# Designing a minibinder for a histidine phosphatase family protein

The target is a histidine phosphatase family protein from Angelakisella massiliensis.

Target sequence: MSQPVIFFVTRHGETLLNLLGRVQGWSDSPLTPQGVQDACLLAEMMESIPFHAAFSSDSGRAVETARLILSRGNREGLSLRQDRRLREWCFGSLEALPMKELTEAISRGLGGALTMGEMNARMEELPDAIKQADRSGWAEGFDGVRRRLISFFRQTAEETSAQGGGNILVVSHAFSIKTVLYLLAPQRLGEVEKIQNASVTTILWREGVFEVQAVNQRISSSQ

Starting binder: QFDYNEKKYQPNPELFLKAVNVIEWYFERVGDVEKHRALVRLVIDALLDLVVPEYKDEFLEIARDFDESGDGRELIRRLKELYEKMRQ

The two are predicted to dock like this:
Amino acid sequence: MSQPVIFFVTRHGETLLNLLGRVQGWSDSPLTPQGVQDACLLAEMMESIPFHAAFSSDSGRAVETARLILSRGNREGLSLRQDRRLREWCFGSLEALPMKELTEAISRGLGGALTMGEMNARMEELPDAIKQADRSGWAEGFDGVRRRLISFFRQTAEETSAQGGGNILVVSHAFSIKTVLYLLAPQRLGEVEKIQNASVTTILWREGVFEVQAVNQRISSSQ
Amino acid sequence: QFDYNEKKYQPNPELFLKAVNVIEWYFERVGDVEKHRALVRLVIDALLDLVVPEYKDEFLEIARDFDESGDGRELIRRLKELYEKMRQ
Repeated sequence: MSQPVIFFVTRHGETLLNLLGRVQGWSDSPLTPQGVQDACLLAEMMESIPFHAAFSSDSGRAVETARLILSRGNREGLSLRQDRRLREWCFGSLEALPMKELTEAISRGLGGALTMGEMNARMEELPDAIKQADRSGWAEGFDGVRRRLISFFRQTAEETSAQGGGNILVVSHAFSIKTVLYLLAPQRLGEVEKIQNASVTTILWREGVFEVQAVNQRISSSQ
Repeated sequence: QFDYNEKKYQPNPELFLKAVNVIEWYFERVGDVEKHRALVRLVIDALLDLVVPEYKDEFLEIARDFDESGDGRELIRRLKELYEKMRQ
């Protein structure tokens, strides 16, 4: 009988490029003071959650957020593990450009302007549209993003279940979290236009099946 | 994730100062600005859109001098001086 695994998937805290409205995938920038404050709030809210393991992408903003979250609570014997499969989408030559440049590139690739809801419904087309606009050759297609994200969650769920199950902290990025939602529970994606900084999405794995339990939530015991 | 605020892409001395203060806060924490120059440079490039047009050449000179020196304290000092000129 498989043991259940609960992923607490967070988006890193606010960064300077977030504040400035700039595209941030494989590029990186520091957490703002607000980003640090929100990560510390998550640390307080998650203090009583025993984590079996903790992961982040290898981006500095995700690593710092994860370390802040883990600074409270009983974390004896727990080490943060960095995993490149948790990276944000790569935007290639669009990195650090105004967000409107990304939106315009997508619109050209898909043949017209789309609302946020329409883009979320057509999630699998967006990386390929970005790749069409990318002059660097680094941008990822949807199939590549899908494989790395699903590989991480499936492998981690199976390994953790074999070790008795438990809770997993995951610090990742907005578009990657949306990708996971699109793949596991596309009907839930309509609940969000935007994955908020320092939000938590909870995913249960039980008996070989993933179930999204909460989306884009701020953890608060009384709120 | 796709939304944007037009005020982030036009002259905006207040947002400029806010970002400069975040950079200063960051420099105080990392201690070794040299190891983080490429990361900081991306942010500096984003600040250009916030600079009032008549001061854009001065901003670019400040950015170039930082590229050569790596002097984070001087960068912050000059950017704050530029802010004071722009707010008047």

Every structure and outcome here is a computer prediction, not a laboratory measurement.

## The helices facing the target's leucines

In round 1, do asparagine in place of the binder's Leu15 and tyrosine in place of its Leu47 increase binding, decrease it or leave it unchanged? Predicted binding decreases sharply. Leu15, in the first helix, rests against target Leu19 and Leu20, while Leu47, in the second, only grazes target Leu20. The variant cannot be placed reliably, so its contacts are unknown. A polar amide probably suits this greasy patch poorly, but the bulky tyrosine could also be responsible. The starting binder remains the best design so far.

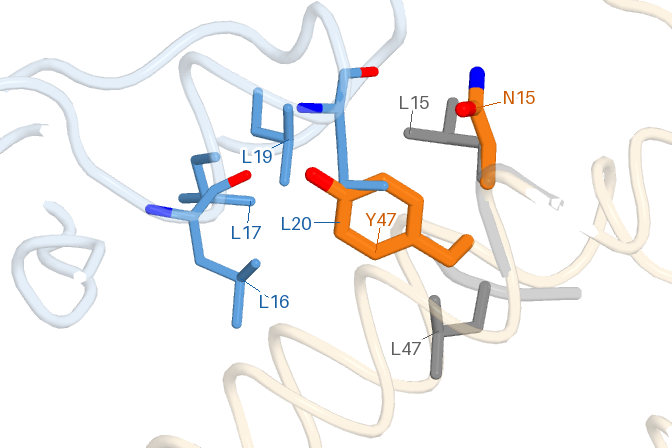
Asn15 and Tyr47 are laid onto the earlier pose near target Leu16, Leu17, Leu19 and Leu20, with old side chains gray, new ones orange and target residues blue. Dashes in these pictures mark polar contacts in a single prediction; a bond that most other predictions lack is treated as absent in the text.

Weaker or stronger: the binder with alanine in place of Val22? Neither, according to the prediction. Valine, in the first helix, meets target Leu16, Thr32 and Pro33, which alanine only brushes. That packing appears to contribute little, though the swap is not kept.

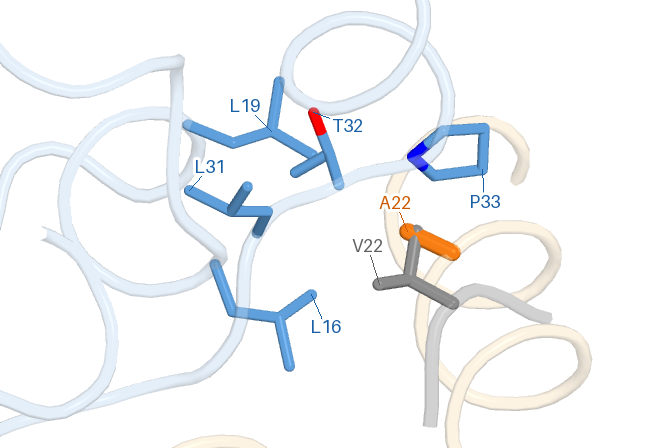
Alanine replaces binder Val22 near target Leu16, Thr32 and Pro33.

True or false: alanine in place of both Leu15 and Val43 would cost the binder some of its binding. True, and the predicted loss is large. Ala15 loses hold of target Leu19 and Leu20, and Ala43, in the second helix, scarcely reaches target Leu16, where valine sat. The binder's Lys8 also gives up its hydrogen bonds to the backbone of target Asn18 and Leu19. Methyl groups seem too small to cover this hydrophobic surface, although neither swap can be blamed alone. Both are dropped.

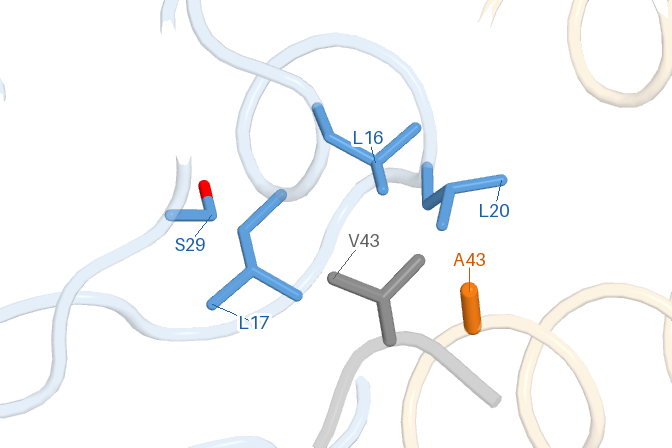
Alanine replaces binder Val43 near target Leu16, Leu17 and Leu20.

Does methionine in place of Val22 improve the fit to the target? No, predicted binding is much worse, and valine stays. Methionine still meets target Leu16 and Thr32 but trades Pro33 for Pro30, and the binder's Trp25 parts from target Val36. Since alanine is tolerated here, the likely problem is a long side chain in a tight space.

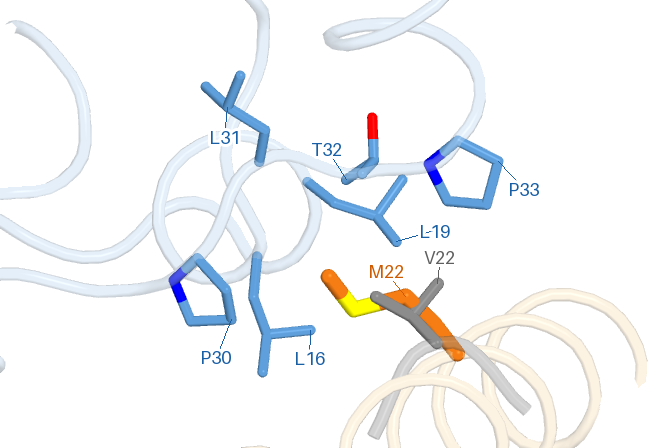
Methionine replaces binder Val22 among target Leu16, Pro30, Thr32 and Pro33.

## The N-terminal loop and the helix edges

Does proline in place of Asp3 weaken the interaction? No, it is predicted to be essentially unaffected. This loop position exchanges a salt bridge with target Lys194 for nonpolar contact with target Met116, and the binder's Tyr4 settles against target Met99 and Thr103. Either the salt bridge matters little or the new packing offsets it. Asp3 stays.

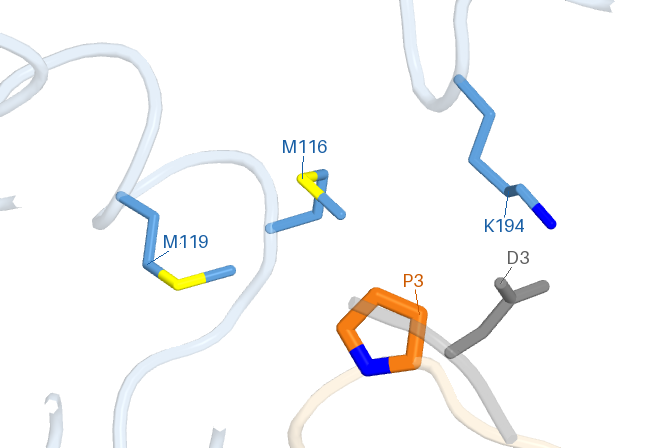
Proline replaces binder Asp3 near target Met116, Met119 and Lys194.

Would phenylalanine in place of Trp25 make the binder worse or better? Better, in the prediction. Both rings, projecting from the first helix, lie against target Thr32, Pro33 and Val36. The smaller one may sit more comfortably on this largely nonpolar surface, but the contacts do not explain the gain: the binder's Lys8 and Val22 actually lose some of theirs. Phe25 is carried forward in the best design so far.

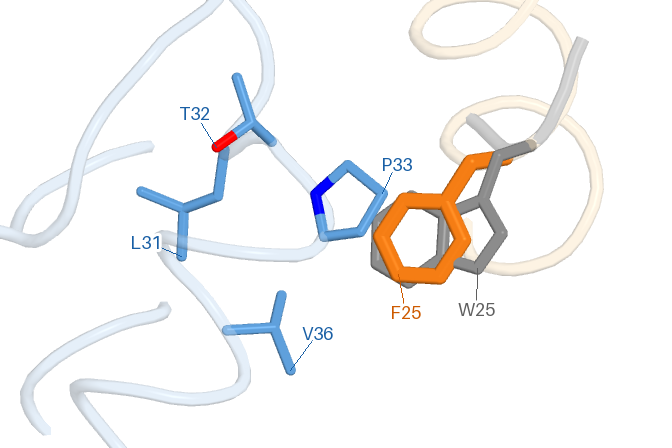
Phenylalanine replaces binder Trp25 beside target Thr32, Pro33 and Val36.

With arginine in place of both Lys35 and His36, is binding increased, decreased or unchanged? It is predicted to increase. Neither of these second-helix positions touches the target consistently, before or after. Farther along the helix, binder Leu39 gains contact with target Leu16, Leu42 with target Ser29 and Val43 with target Leu20, while some packing elsewhere disappears. The effect is presumably indirect, perhaps through how the helix sits, and cannot be assigned to one arginine. Both join Phe25 in the best design so far.

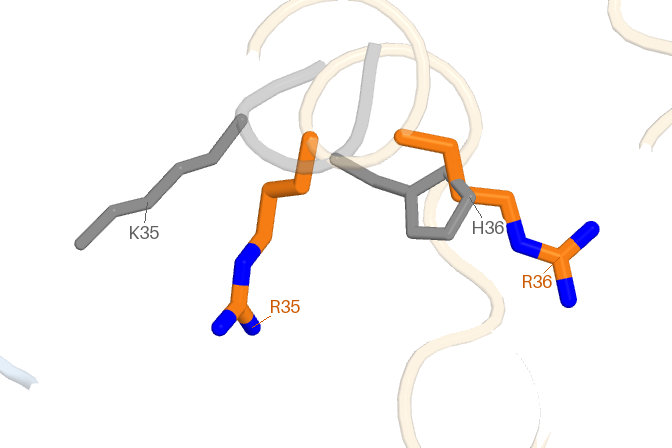
Arginines replace binder Lys35 and His36, with the old binder laid onto the new pose and no target residue close enough to draw.

Is the binder weaker or stronger with asparagine in place of Phe2 and isoleucine in place of Phe25? Neither; predicted binding is about the same. Phe2 nestles among target Ile106, Met116, Met119, Leu126 and Phe175, and its backbone hydrogen-bonds to target Thr103. Asn2 keeps none of this, and neighboring Gln1 loses its packing too. Ile25 retains only target Pro33. The binder's tip therefore seems less important than its many contacts suggest. Neither swap is adopted.

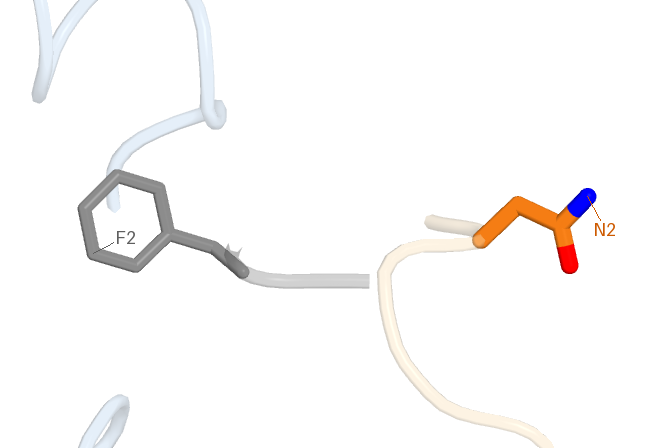
Asparagine replaces binder Phe2, with the old binder laid onto the new pose and no target residue near enough to show.

True or false: asparagine in place of Lys8, together with glutamate in place of Phe25, would cost some binding. False; predicted binding is retained. Lys8, in the loop, lies along target Leu19 and Leu20 and hydrogen-bonds to the backbone of the former, whereas Asn8 keeps only the contact with target Leu20. Glu25 hardly reaches target Pro33, and the salt bridge from binder Glu6 to target Lys100 lapses. These may be peripheral contacts, with enough exposure to water to accommodate a charge at position 25. The best design so far is unchanged.

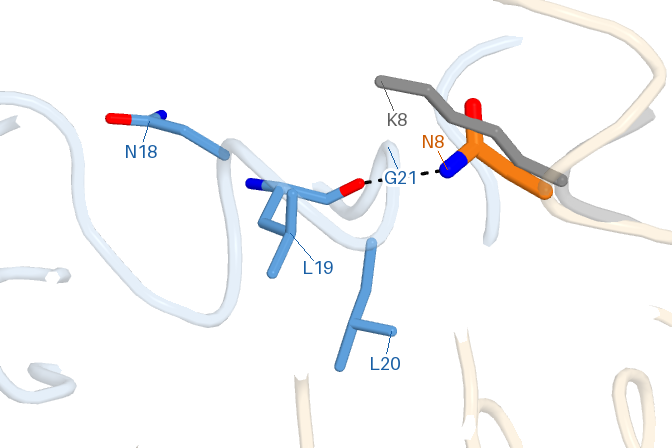
Asparagine replaces binder Lys8 beside target Asn18, Leu19, Leu20 and Gly21.

## The second helix and the loop

Does isoleucine in place of Leu50 improve complementarity with the target? No, predicted binding is essentially unchanged. Both side chains, late in the second helix, merely skim target Leu20. Moving a branch point probably matters little at such a marginal contact, and leucine stays.

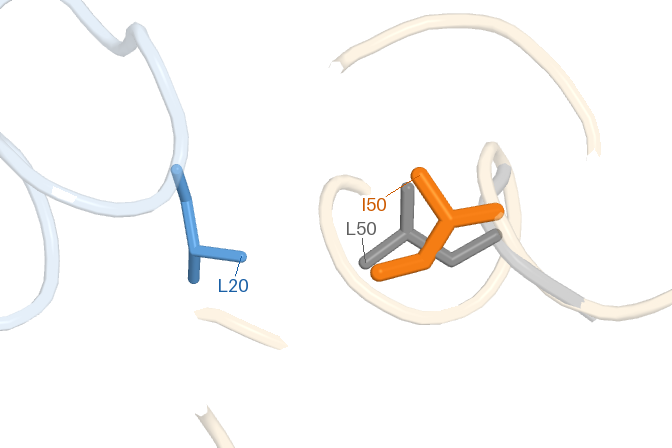
Isoleucine replaces binder Leu50 near target Leu20.

Do asparagine in place of Glu6 and leucine in place of Ala46 weaken the interaction? Yes, they are predicted to weaken it. The neutral Asn6 cannot form the loop's salt bridge with target Lys100. Leu46, in the second helix, meets target Leu20 and Arg22 just as alanine does, but the binder shifts and its Gln1 loses packing on target Ala174, Phe175 and Lys194. Because the salt bridge also disappears harmlessly in rounds 9 and 10, crowding by leucine is the likelier cause, though it is not tested alone. Neither swap is kept.

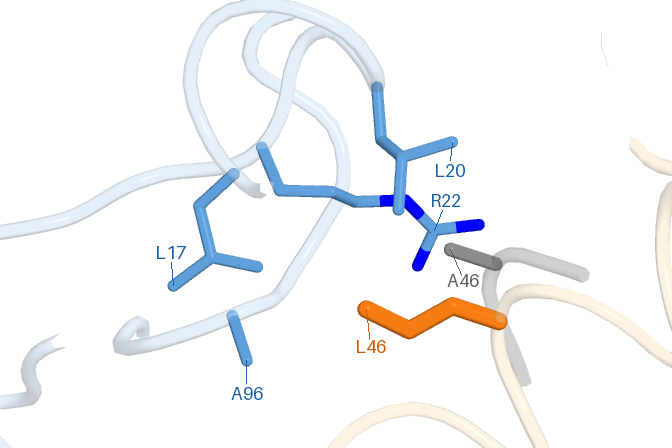
Leucine replaces binder Ala46 near target Leu17, Leu20, Arg22 and Ala96.

Would glutamate in place of Leu39 make the binder worse or better? Worse, the prediction says. Leucine reaches from the second helix to target Leu16 and Pro30, but glutamate makes no lasting contact, and nearby binder Leu42 lets go of target Leu17 and Ser29. A carboxylate is costly to pull out of water, and these nonpolar target residues offer it no partner, which plausibly explains the loss. Leu39 stays.

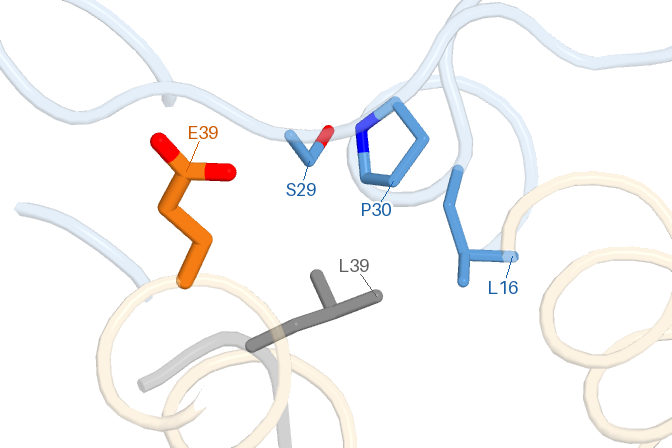
Glutamate replaces binder Leu39 near target Leu16, Ser29 and Pro30.

Does leucine in place of both Phe2 and Phe25 raise binding, lower it or leave it unchanged? Predicted binding is about unchanged. Although hydrophobic, Leu2 does not stay in the pocket around target Met116 and Phe175, and Leu25 touches target Pro33 without reaching Thr32 or Val36. As in round 8, neither ring appears essential. The best design so far keeps both phenylalanines.

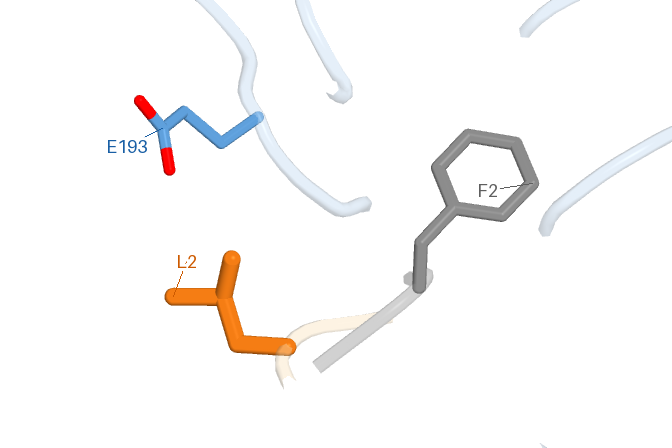
Leucine replaces binder Phe2, with the old binder laid onto the new pose and target Glu193 drawn.

## The helical face over target Leu16 and Leu17

Weaker or stronger: the binder with alanine in place of Lys18 and isoleucine in place of Ala19? Much weaker, as modelled. In the first helix, Ala18 gives up lysine's faint contact with target Leu19. Ile19 presses against target Leu16, Leu19 and Leu20, which alanine only grazes. Meanwhile, binder Leu15 loses target Leu19, and binder Tyr9 loses its hydrogen bond to the backbone of target Met99. The branched isoleucine may wedge the surfaces apart, though the missing lysine could contribute. Both swaps are discarded.

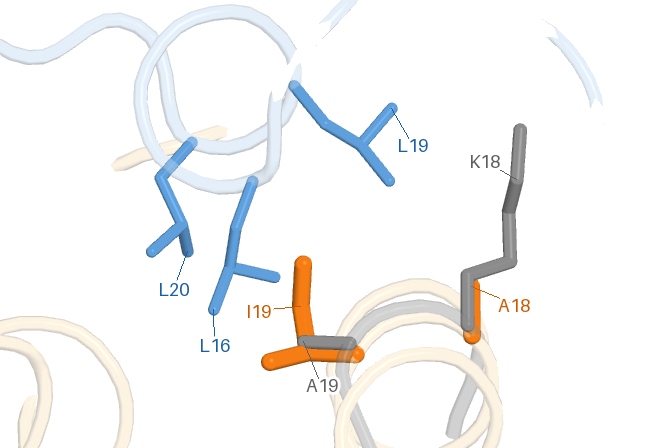
Isoleucine replaces binder Ala19 and alanine replaces binder Lys18 near target Leu16, Leu19 and Leu20.

True or false: tryptophan in place of Val22 and phenylalanine in place of Leu39 would cost some binding. True; a great deal is predicted to be lost. Trp22 extends beyond valine's partners, target Leu16 and Thr32, to Pro30, Leu31 and Pro33, while Phe39 adds target Ser29 to Leu16 and Pro30. Yet binder Phe25 loses target Thr32, and binder Leu42 loses target Leu17. The rings probably overfill the space, in keeping with methionine at position 22, although their separate shares are unknown. Neither is carried forward.

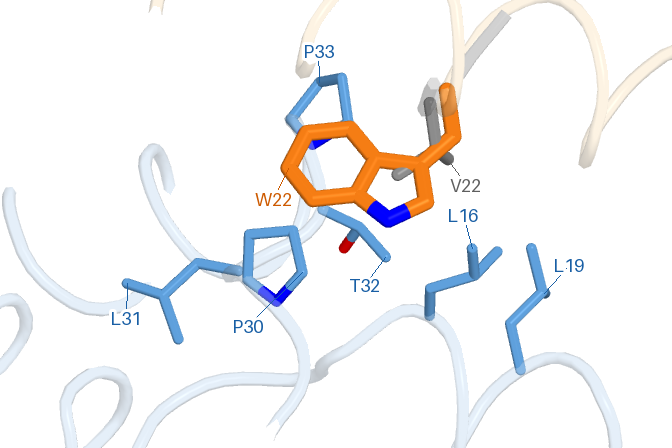
Tryptophan replaces binder Val22 among target Leu16, Pro30, Leu31, Thr32 and Pro33.

Do asparagine in place of Tyr26 and glutamate in place of Leu42 improve the fit? No, predicted binding worsens greatly. Asn26, in the first helix, keeps tyrosine's contact with target Pro30 and adds a hydrogen bond to the backbone of target Leu31. Glu42, in the second, gives up leucine's packing on target Leu17 and Ser29 and hovers near target Asp28. Lost hydrophobic contact and repulsion between the acids could explain the result, but so might the missing tyrosine ring. Both swaps are dropped.

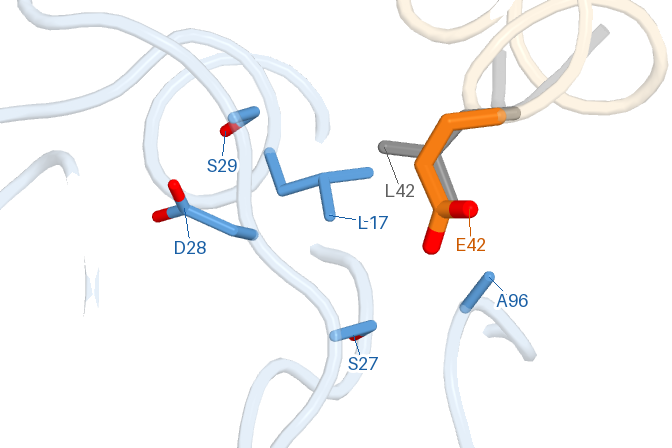
Glutamate replaces binder Leu42 near target Leu17, Ser27, Asp28, Ser29 and Ala96.

## The whole interface

The best design overall comes from round 7 and carries Phe25, Arg35 and Arg36. It is predicted to bind far better than the starting binder, with a confidently modelled interface.

Final binder: QFDYNEKKYQPNPELFLKAVNVIEFYFERVGDVERRRALVRLVIDALLDLVVPEYKDEFLEIARDFDESGDGRELIRRLKELYEKMRQ

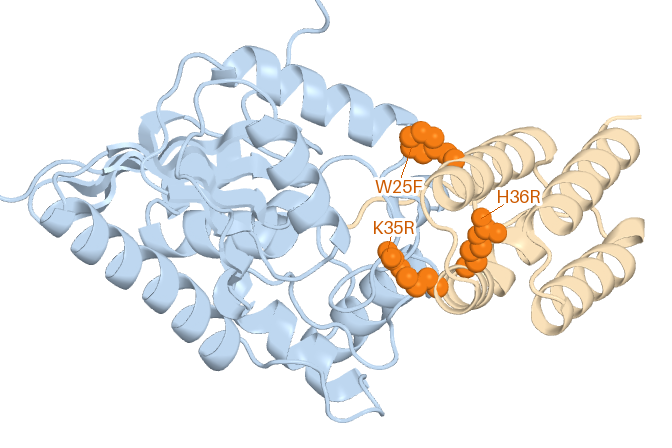
The final complex shows the target in pale blue and the binder in pale orange, with side chains that differ from the start as orange spheres.

The predictions favor a binder whose helices lay medium-sized hydrophobic side chains over target Leu16, Leu17, Leu19, Leu20 and Pro30. The evidence is clearest for binder Leu39, while paired swaps support Leu15, Leu42 and Val43. Small side chains are favored at binder position 22 and probably at 19 and 46. Phenylalanine is preferred to tryptophan at 25, though that position accepts other residues in paired swaps, and the arginine pair at 35 and 36 helps without steady target contact. Binder loop positions 2, 3 and 8 appear forgiving despite their contacts. The changes to avoid are shrinking the leucines and valine that cover the target's leucine patch, putting acids at 39 or probably 42, and adding bulk where the helices already lie close to the target.